The target is a bacterial catechol 2,3-dioxygenase.

Target sequence: MILSHVSVGVGDVAAAVKFYDAVLATLSITRSHYEENVTASYGEALEFWVGTPCEGRPTAGNGVHVAFEAPDRKAVDEFYREALELGGRCAGKPGLRPEYSDSYYAAFVFDLDGNKIEAVAT

Starting minibinder sequence: GESLREKRRRVIRALERVDRKNAGKNYRRMFINPFRAEDEEGRLAYSFVVGIRKLDGKFEVYSFFLTEDNLEEQLRKVEEFGKKVQ

Computed backbone of the complex, before any changes:
């Protein structure tokens, strides 16, 4: 793994935590660190972070996304459903992506701040 | 006076000094993840969330919270942190 960690910017950390706690739990990913109104992390190796950027306002960056490993297709479906229920927006319904590989099954959503995230099972 | 941005750099440099003494010896790796925060009066502050990957591969987390008024306190906390990770 060449990434130490990934951070995405959010405007309301409490809202983001409510979203990410529930959404990432569908992938068996749990919160690992939390500082109220500042940041939260997910994963035992502190892999994924949400927080307020040091400078300026959070921006999502067109063309950026973060993909999370899902254990199976059911988890991908649940990821998508939870995200939409909690105020995320569709960026790609759950389904096969044969243009990538025969078994690539993924869903894409935007979080509450417009950050694009994906769950993928292969 | 010294700006909060300059104070921020001093905290980061102090953490980097701890890392130079300890990385590869008392732990594998440190990372510093800085975030914007606010003090109790709503004034600009910074949180430095420091992750330590221990020799056994598990992680520990430490936090430092810099305001306009507490630089020397935070630098002392970094020094104490440095002794703790030895």
């Amino acid at each position: 793994m060449i990434l130490s960690h990934v951070s995405v910017g959010v405007g309301d950390v409490a809202a983001a935590v409510k979203f990410y706690d529930a959404v990432l739990a569908t992938l068996s990913i749990t919160r690992s660190h939390y500082e109220e109104n500042v940041t939260a992390s997910y994963g035992e190796a502190l892999e994924f972070w949400v927080g307020t950027p040091c400078e300026g306002r959070p921006t999502a960056g067109n063309g950026v996304h973060v993909a999370f490993e899902a254990p199976d297709r059911k988890a991908v479906d649940e990821f998508y459903r939870e995200a939409l229920e909690l105020g995320g927006r569709c960026a790609g319904k759950p389904g096969l992506r044969p243009e990538y590989s025969d078994s690539y099954y993924a869903a894409f959503v935007f979080d509450l701040d417009g950050n694009k995230i994906e769950a993928v099972a292969t | 006076g010294e700006s909060l941005r300059e104070k921020r750099r001093r905290v980061i440099r102090a953490l980097e000094r701890v890392d130079r003494k300890n990385a590869g010896k008392n732990y594998r790796r440190m990372f510093i993840n800085p975030f914007r925060a606010e003090d109790e009066e709503g004034r600009l502050a910074y949180s430095f969330v420091v992750g330590i990957r221990k020799l056994d591969g598990k992680f520990e987390v430490y936090s430092f919270f810099l305001t306009e008024d507490n630089l020397e306190e935070q630098l002392r906390k970094v020094e104490e942190f440095g002794k703790k990770v030895q």

Every structure and binding outcome described here is predicted rather than measured.

The first round tests p.Ser63Lys in the binder's third strand, where the serine hydrogen-bonds to target Glu35. Swap it in and the binder ends up weaker in the prediction, so the starting design remains the running best. Lysine only grazes Glu35. Despite its complementary charge, it is probably too long to replace the serine's short-range bond.

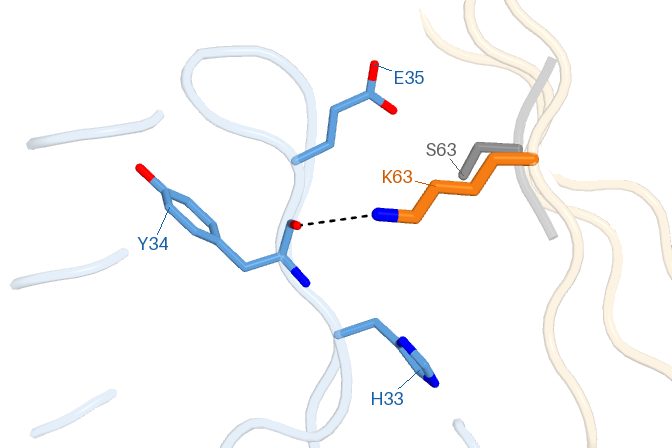
Binder p.Ser63Lys near target His33, Tyr34 and Glu35, with the old side chain gray, the new one orange and target residues blue. Each close-up shows one of several predicted models, with close polar atoms joined by dashes; the description keeps to bonds found in a majority of the models.

Round two makes p.Phe35Tyr in the first strand, where the phenylalanine lies against target Val38, Thr39, Trp49 and Gly51. The variant shows improved predicted binding and becomes the running best. Tyrosine keeps most of that packing and hydrogen-bonds to target Ser7, while binder Asn33 switches from Ser7 to target His5. The hydroxyl likely adds a polar anchor to a ring that already fits.

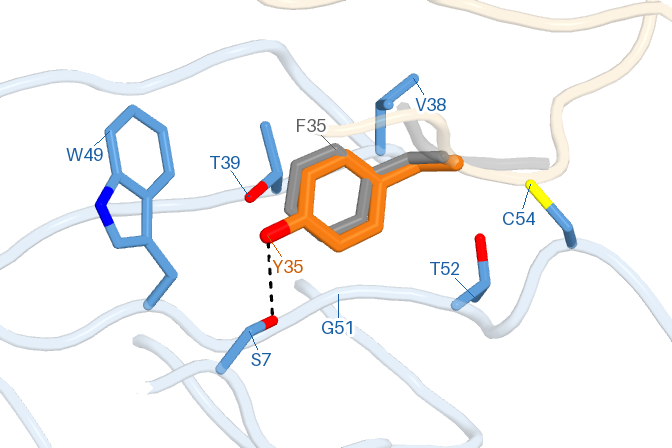
Binder p.Phe35Tyr among target Ser7, Val38, Thr39, Trp49 and Gly51.

Round three combines p.Arg8His, p.Arg36Phe and p.Phe59Tyr. Binder Arg8 forms a salt bridge with target Glu55, Arg36 bonds through its backbone to target Thr52 and touches Cys54, and Phe59 rests on target Ala45 and Leu46. The computed verdict is a much looser binder than the running best, and the set is dropped. Positions 36 and 59 keep their contacts, but His8 loses the salt bridge. That loss is a plausible cause, though it is not tested alone.

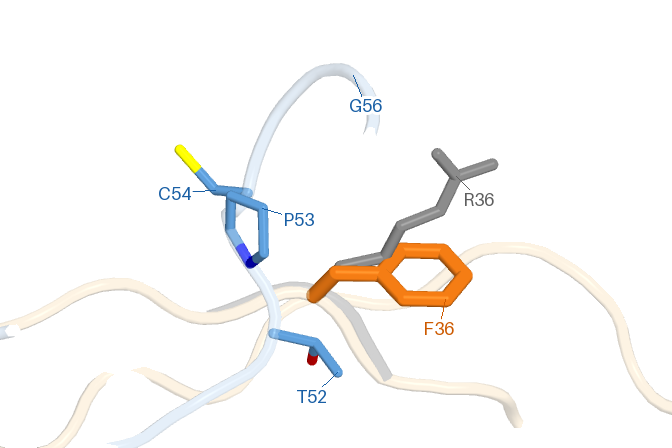
Binder p.Arg36Phe beside target Thr52, Pro53, Cys54 and Gly56.

Round four introduces p.Phe31Asp in the first strand, replacing a ring that nestles against target His5, Leu46 and Trp49. With this swap the binder is predicted to be far weaker, and Phe31 stays. Aspartate hydrogen-bonds to target Ser4 and still meets His5, but leaves Leu46 and Trp49. A small, charged group seems a poor match for this largely hydrophobic patch.

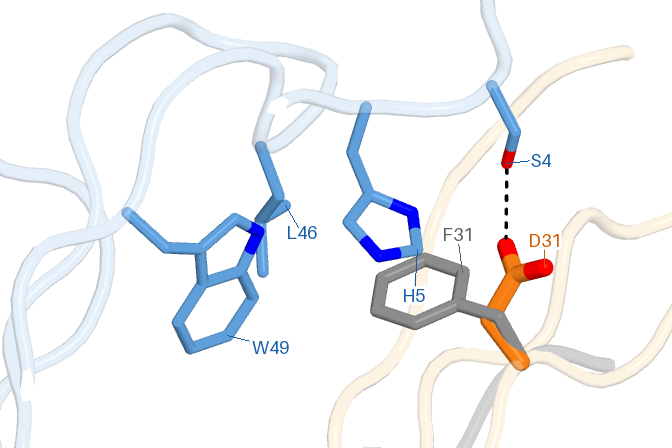
Binder p.Phe31Asp near target Ser4, His5, Leu46 and Trp49.

Round five takes the same ring away from target His5, Leu46 and Trp49 with p.Phe31Gly. This variant shows reduced predicted binding and is set aside. Glycine merely brushes His5. The penalty is smaller than with aspartate, suggesting that lost packing is costly and a charge in its place costlier still.

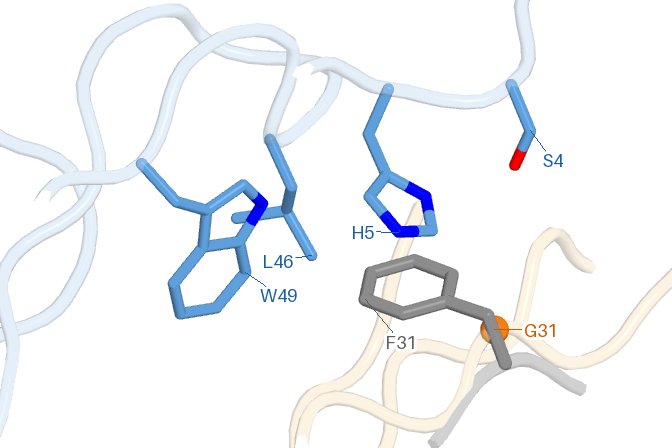
Binder p.Phe31Gly near target Ser4, His5, Leu46 and Trp49.

Round six tries p.Tyr46Phe in the binder's second strand, where the tyrosine leans on target Cys54. The prediction puts it on par with the running best, so it is not adopted. Phenylalanine makes the same contact, implying that the hydroxyl contributes little.

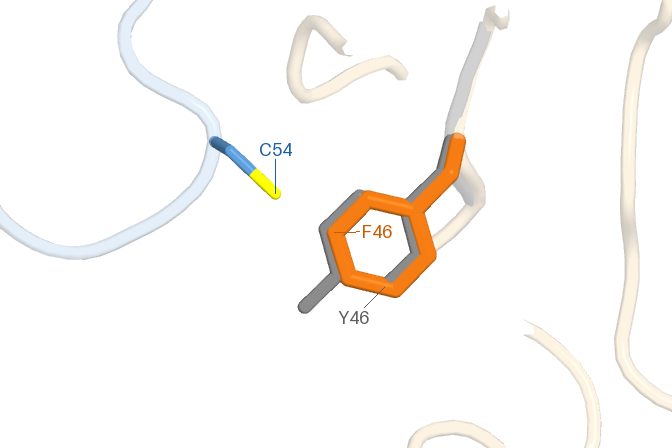
Binder p.Tyr46Phe beside target Cys54.

Round seven joins p.Phe31Leu, p.Tyr46Leu and p.Val49Tyr. Binder Phe31 covers target His5, Leu46 and Trp49, Tyr46 meets target Cys54, and Val49 also touches the target tryptophan. Swap these in and the modelled binder ends up much weaker, so none is kept. No reliable bound arrangement emerges, leaving no new contacts to read. Shrinking Phe31 while enlarging Val49 may spoil the fit around the tryptophan.

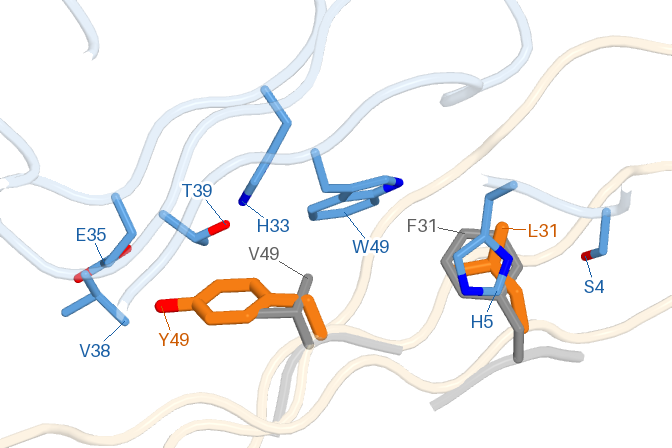
Binder p.Val49Tyr and p.Phe31Leu with target His5, His33, Val38 and Trp49.

Round eight makes p.Pro34Ile in the first strand, where the proline touches target Cys54. The variant shows improved binding in the prediction and becomes the running best. Isoleucine touches the same cysteine, so the contacts do not explain the gain. Proline lacks a backbone NH and sits awkwardly in a sheet, and a beta-branched residue may steady the strand.

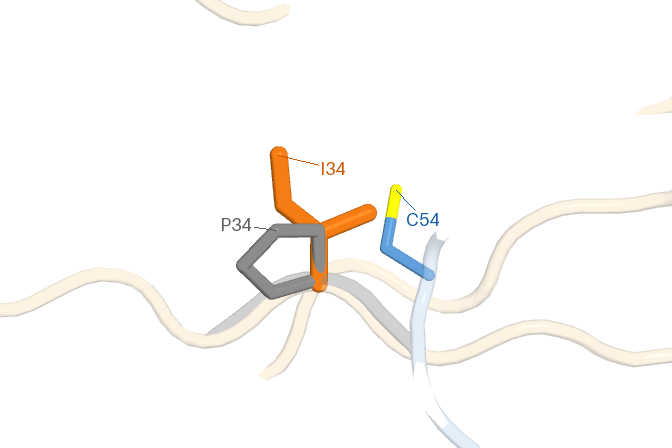
Binder p.Pro34Ile beside target Cys54.

Round nine combines p.Arg5Lys, p.Phe31Tyr, p.Ile34Leu and p.Arg36Lys. Binder Arg5 pairs with target Glu55, Phe31 fills the His5, Leu46 and Trp49 patch, Ile34 and Arg36 touch target Cys54, and Arg36 also bonds to Thr52. The predicted outcome is a far looser binder, and the running best stands. Both lysines and the leucine preserve their contacts, but Tyr31 lies against target Ser4 and His5, without Leu46 or Trp49. This echoes the earlier losses at position 31, although the other substitutions may contribute.

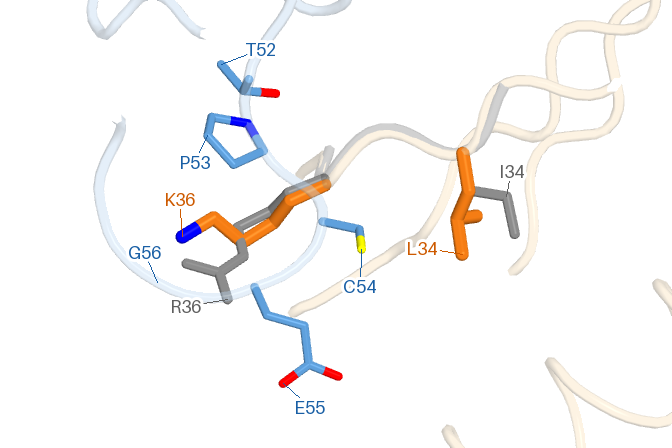
Binder p.Arg36Lys and p.Ile34Leu near target Thr52, Pro53, Cys54 and Glu55.

Round ten tests p.Leu55Lys in a binder loop with no lasting target contact. After the swap, the binder is expected to bind much like the running best, which keeps its leucine. Lysine also stays clear of the target, which probably explains the indifference.

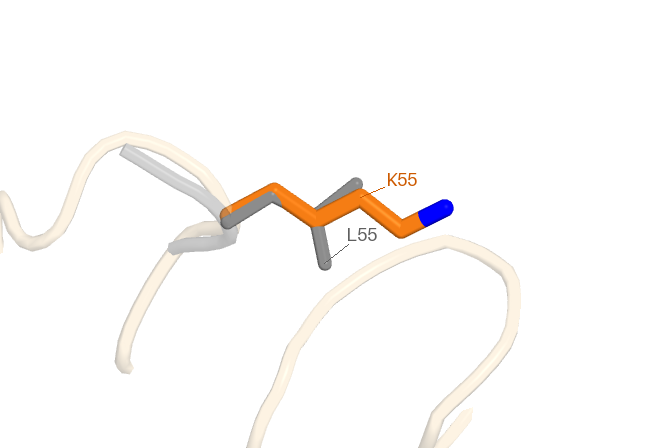
Binder p.Leu55Lys, with no target residue close enough to draw.

Round eleven brings p.Asp19Asn in the first helix together with p.Leu44Glu and p.Phe48Leu in the second strand. None of the old residues steadily touches the target. The variant shows improved predicted binding, and all three are carried forward. The new residues make no steady contact either, so any benefit is presumably indirect, perhaps through the binder's fold, and cannot be assigned to one substitution.

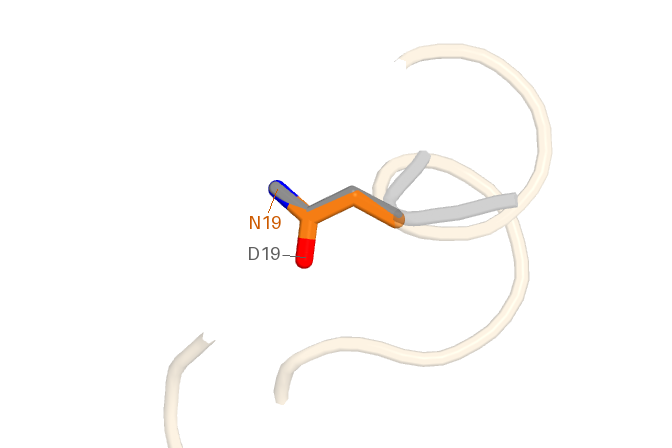
Binder p.Asp19Asn, with no target residue close enough to draw.

Round twelve makes p.Tyr35Val. In the running best, this tyrosine bonds to target Ser7 and lies against Val38, Thr39, Trp49 and Gly51. The calculation points to a much looser binder, and tyrosine is retained. Valine still meets Val38, Thr39 and Gly51 but reaches neither Ser7 nor Trp49. Binder Asn33 loses its bond to target His5, and Arg36 shifts its contacts around Thr52 and Pro53. The site appears to need the ring's reach as well as its hydrophobicity.

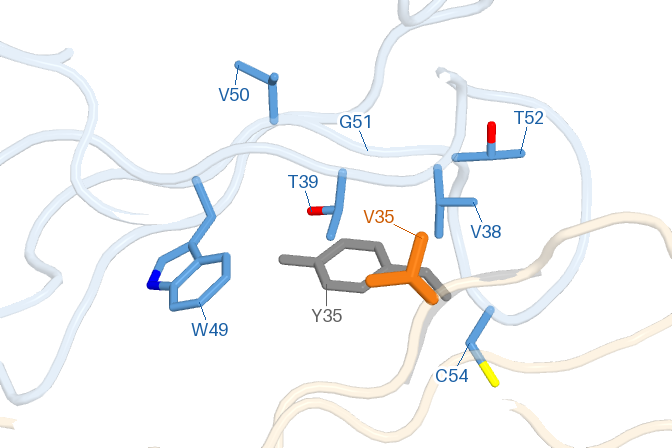
Binder p.Tyr35Val among target Val38, Thr39, Trp49 and Gly51.

Round thirteen combines p.Phe31Ile, p.Ser47Gly, p.Phe59Trp and p.Ser63Arg. Both binder serines hydrogen-bond to target Glu35, while the phenylalanines flank target Leu46, with Phe31 also meeting His5 and Trp49, and Phe59 meeting Ala45. Swap in all four and the binder ends up far weaker by prediction, so they are discarded. The complex cannot be modelled with confidence. Disturbing the polar and hydrophobic anchors together may leave too little to position the binder.

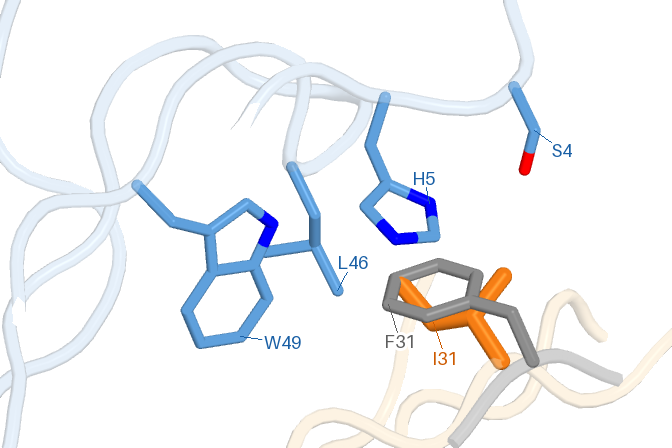
Binder p.Phe31Ile near target Ser4, His5, Leu46 and Trp49.

Round fourteen tries p.Arg5His, p.Tyr35Phe and p.Ser47Thr, at binder residues that form a salt bridge with target Glu55 and hydrogen bonds with Ser7 and Glu35, respectively. The variant shows reduced predicted binding and is not kept. The new histidine scarcely reaches Glu55, Phe35 keeps its packing without the Ser7 bond, and Thr47 rests against Glu35 and Val38 without bonding. Binder Asn33 also releases target His5. Lost polar interactions probably account for the decline, in unknown shares.

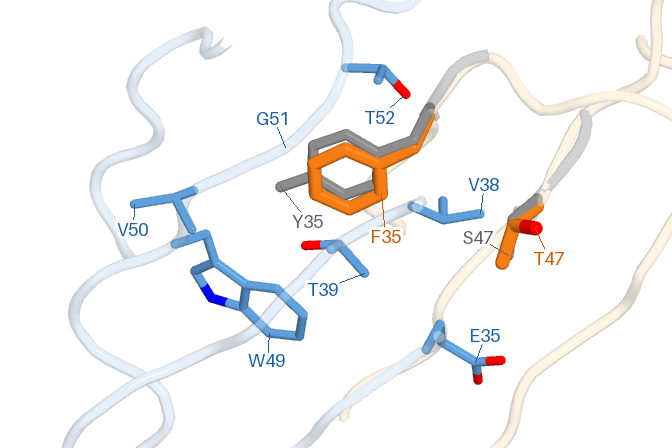
Binder p.Tyr35Phe and p.Ser47Thr near target Glu35, Val38, Thr39 and Trp49.

Round fifteen groups p.Phe31Ile, p.Tyr35Leu, p.Tyr46Ile and p.Gly51Trp. The binder's rings occupy the target's Leu46 and Trp49 patch, the site by Ser7 and Val38, and the surface of Cys54, respectively, while its Gly51 just skims target Leu46. The modelled result is a far looser binder than the running best, which stays unchanged. With no trustworthy placement, the cause is uncertain, though losing the rings at 31 and 35 is a reasonable suspect.

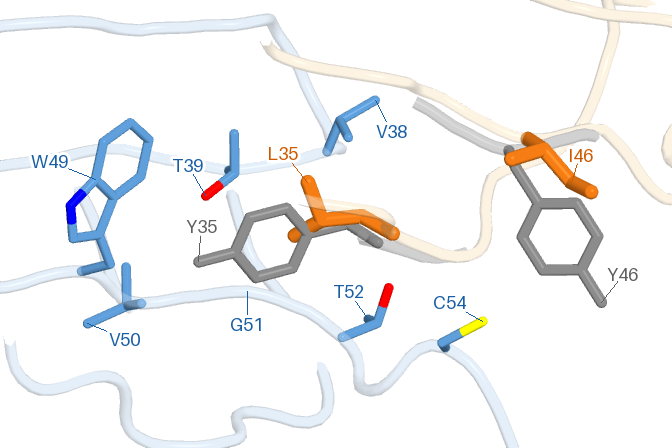
Binder p.Tyr35Leu and p.Tyr46Ile near target Val38, Thr39, Trp49 and Cys54.

Round sixteen makes p.Phe59Leu in the third strand, where the ring rests on target Ala45 and Leu46. This swap leaves a weaker predicted binder, and Phe59 stays. Leucine touches the same residues, and binder Arg36 gains a bond to the backbone of target Pro53. The contacts do not explain the decline, but leucine may cover the surface less fully.

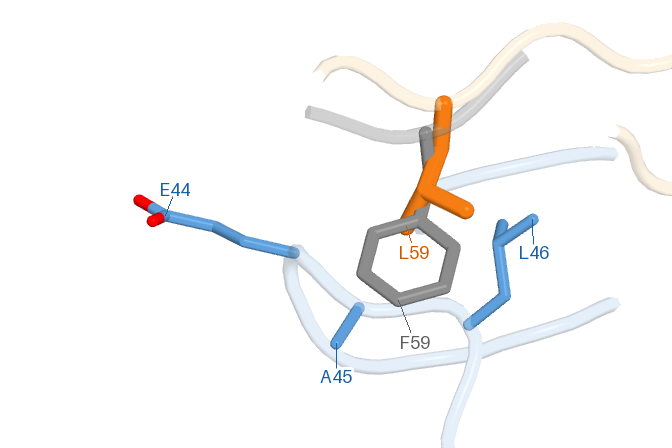
Binder p.Phe59Leu beside target Glu44, Ala45 and Leu46.

Round seventeen combines p.Lys21Arg, p.Ile34Val, p.Tyr46Phe and p.Arg53Glu. Binder Ile34 and Tyr46 touch target Cys54, whereas Lys21 and Arg53 have no steady partner on the target. The variant shows improved predicted binding and becomes the running best. Val34 and Phe46 keep the cysteine contact, positions 21 and 53 remain unengaged, and binder Arg29 gains a hydrogen bond to target Ser4. That bond may help, but no single substitution can be credited, and p.Tyr46Phe alone was neutral earlier.

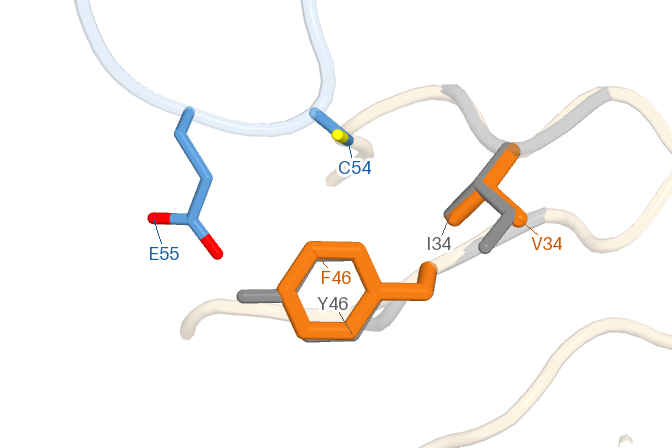
Binder p.Tyr46Phe and p.Ile34Val near target Cys54 and Glu55.

Round eighteen tests p.Phe31Asn, p.Arg36Val, p.Gly51Phe and p.Val61Leu. Binder Phe31 contacts target His5, Leu46 and Trp49, Arg36 engages Thr52 and Cys54, Gly51 grazes Leu46, and Val61 meets target His33 and Leu46. The prediction is for a much looser binder, and the set is dropped. Asn31 retains only His5, while the new Phe51 takes up the old ring's partners. Val36 keeps the backbone bonds but trades Cys54 for packing against Thr52 and Pro53, and Leu61 keeps its contacts. In this combination, a ring supplied from elsewhere seems unable to stand in for Phe31.

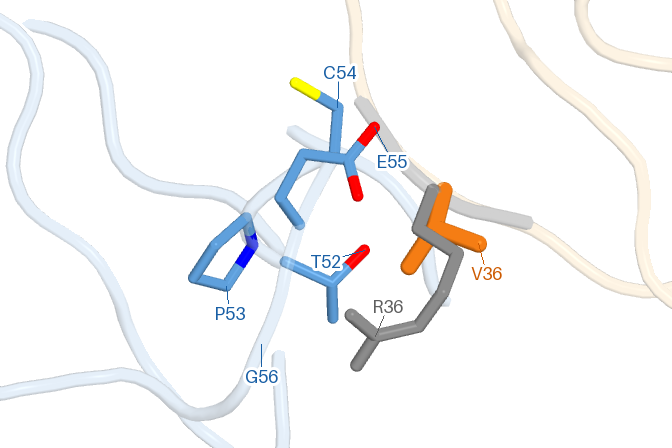
Binder p.Arg36Val beside target Thr52, Pro53, Cys54 and Glu55.

The overall best is the design from round seventeen, predicted to bind far better than the start. It carries p.Asp19Asn, p.Lys21Arg, p.Pro34Val, p.Phe35Tyr, p.Leu44Glu, p.Tyr46Phe, p.Phe48Leu and p.Arg53Glu.

Final sequence: GESLREKRRRVIRALERVNRRNAGKNYRRMFINVYRAEDEEGREAFSLVVGIEKLDGKFEVYSFFLTEDNLEEQLRKVEEFGKKVQ

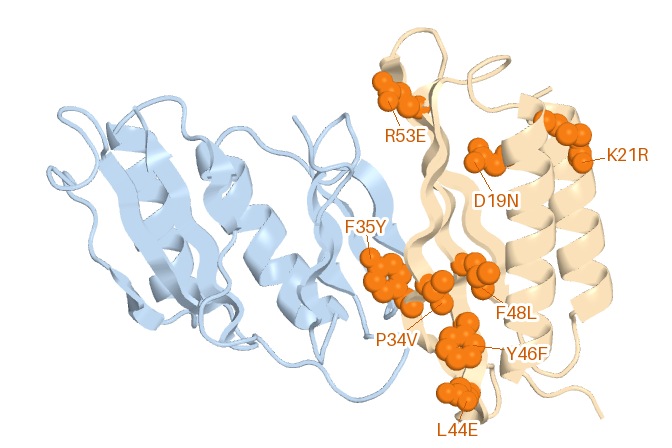
The final complex, with the target pale blue, the binder pale orange and side chains that differ from the start as orange spheres.

Against this target, the predictions favor a binder sheet anchored by aromatic side chains: Phe31 against target His5, Leu46 and Trp49, Tyr35 over Val38, Thr39, Trp49 and Gly51 with its hydroxyl at Ser7, and Phe59 on Ala45 and Leu46. Beside target Cys54, they favor a beta-branched residue over proline at binder position 34 and accept either phenylalanine or tyrosine at 46. Binder position 36 holds target Thr52 through its backbone.

The favored design also keeps small serines at 47 and 63 for target Glu35, and arginines at 5 and 8 for target Glu55, although only Ser63 is tested alone. The predictions argue against a long, charged side chain at 63, smaller replacements for the rings at 35 and 59, and, most consistently, giving up the phenylalanine at 31.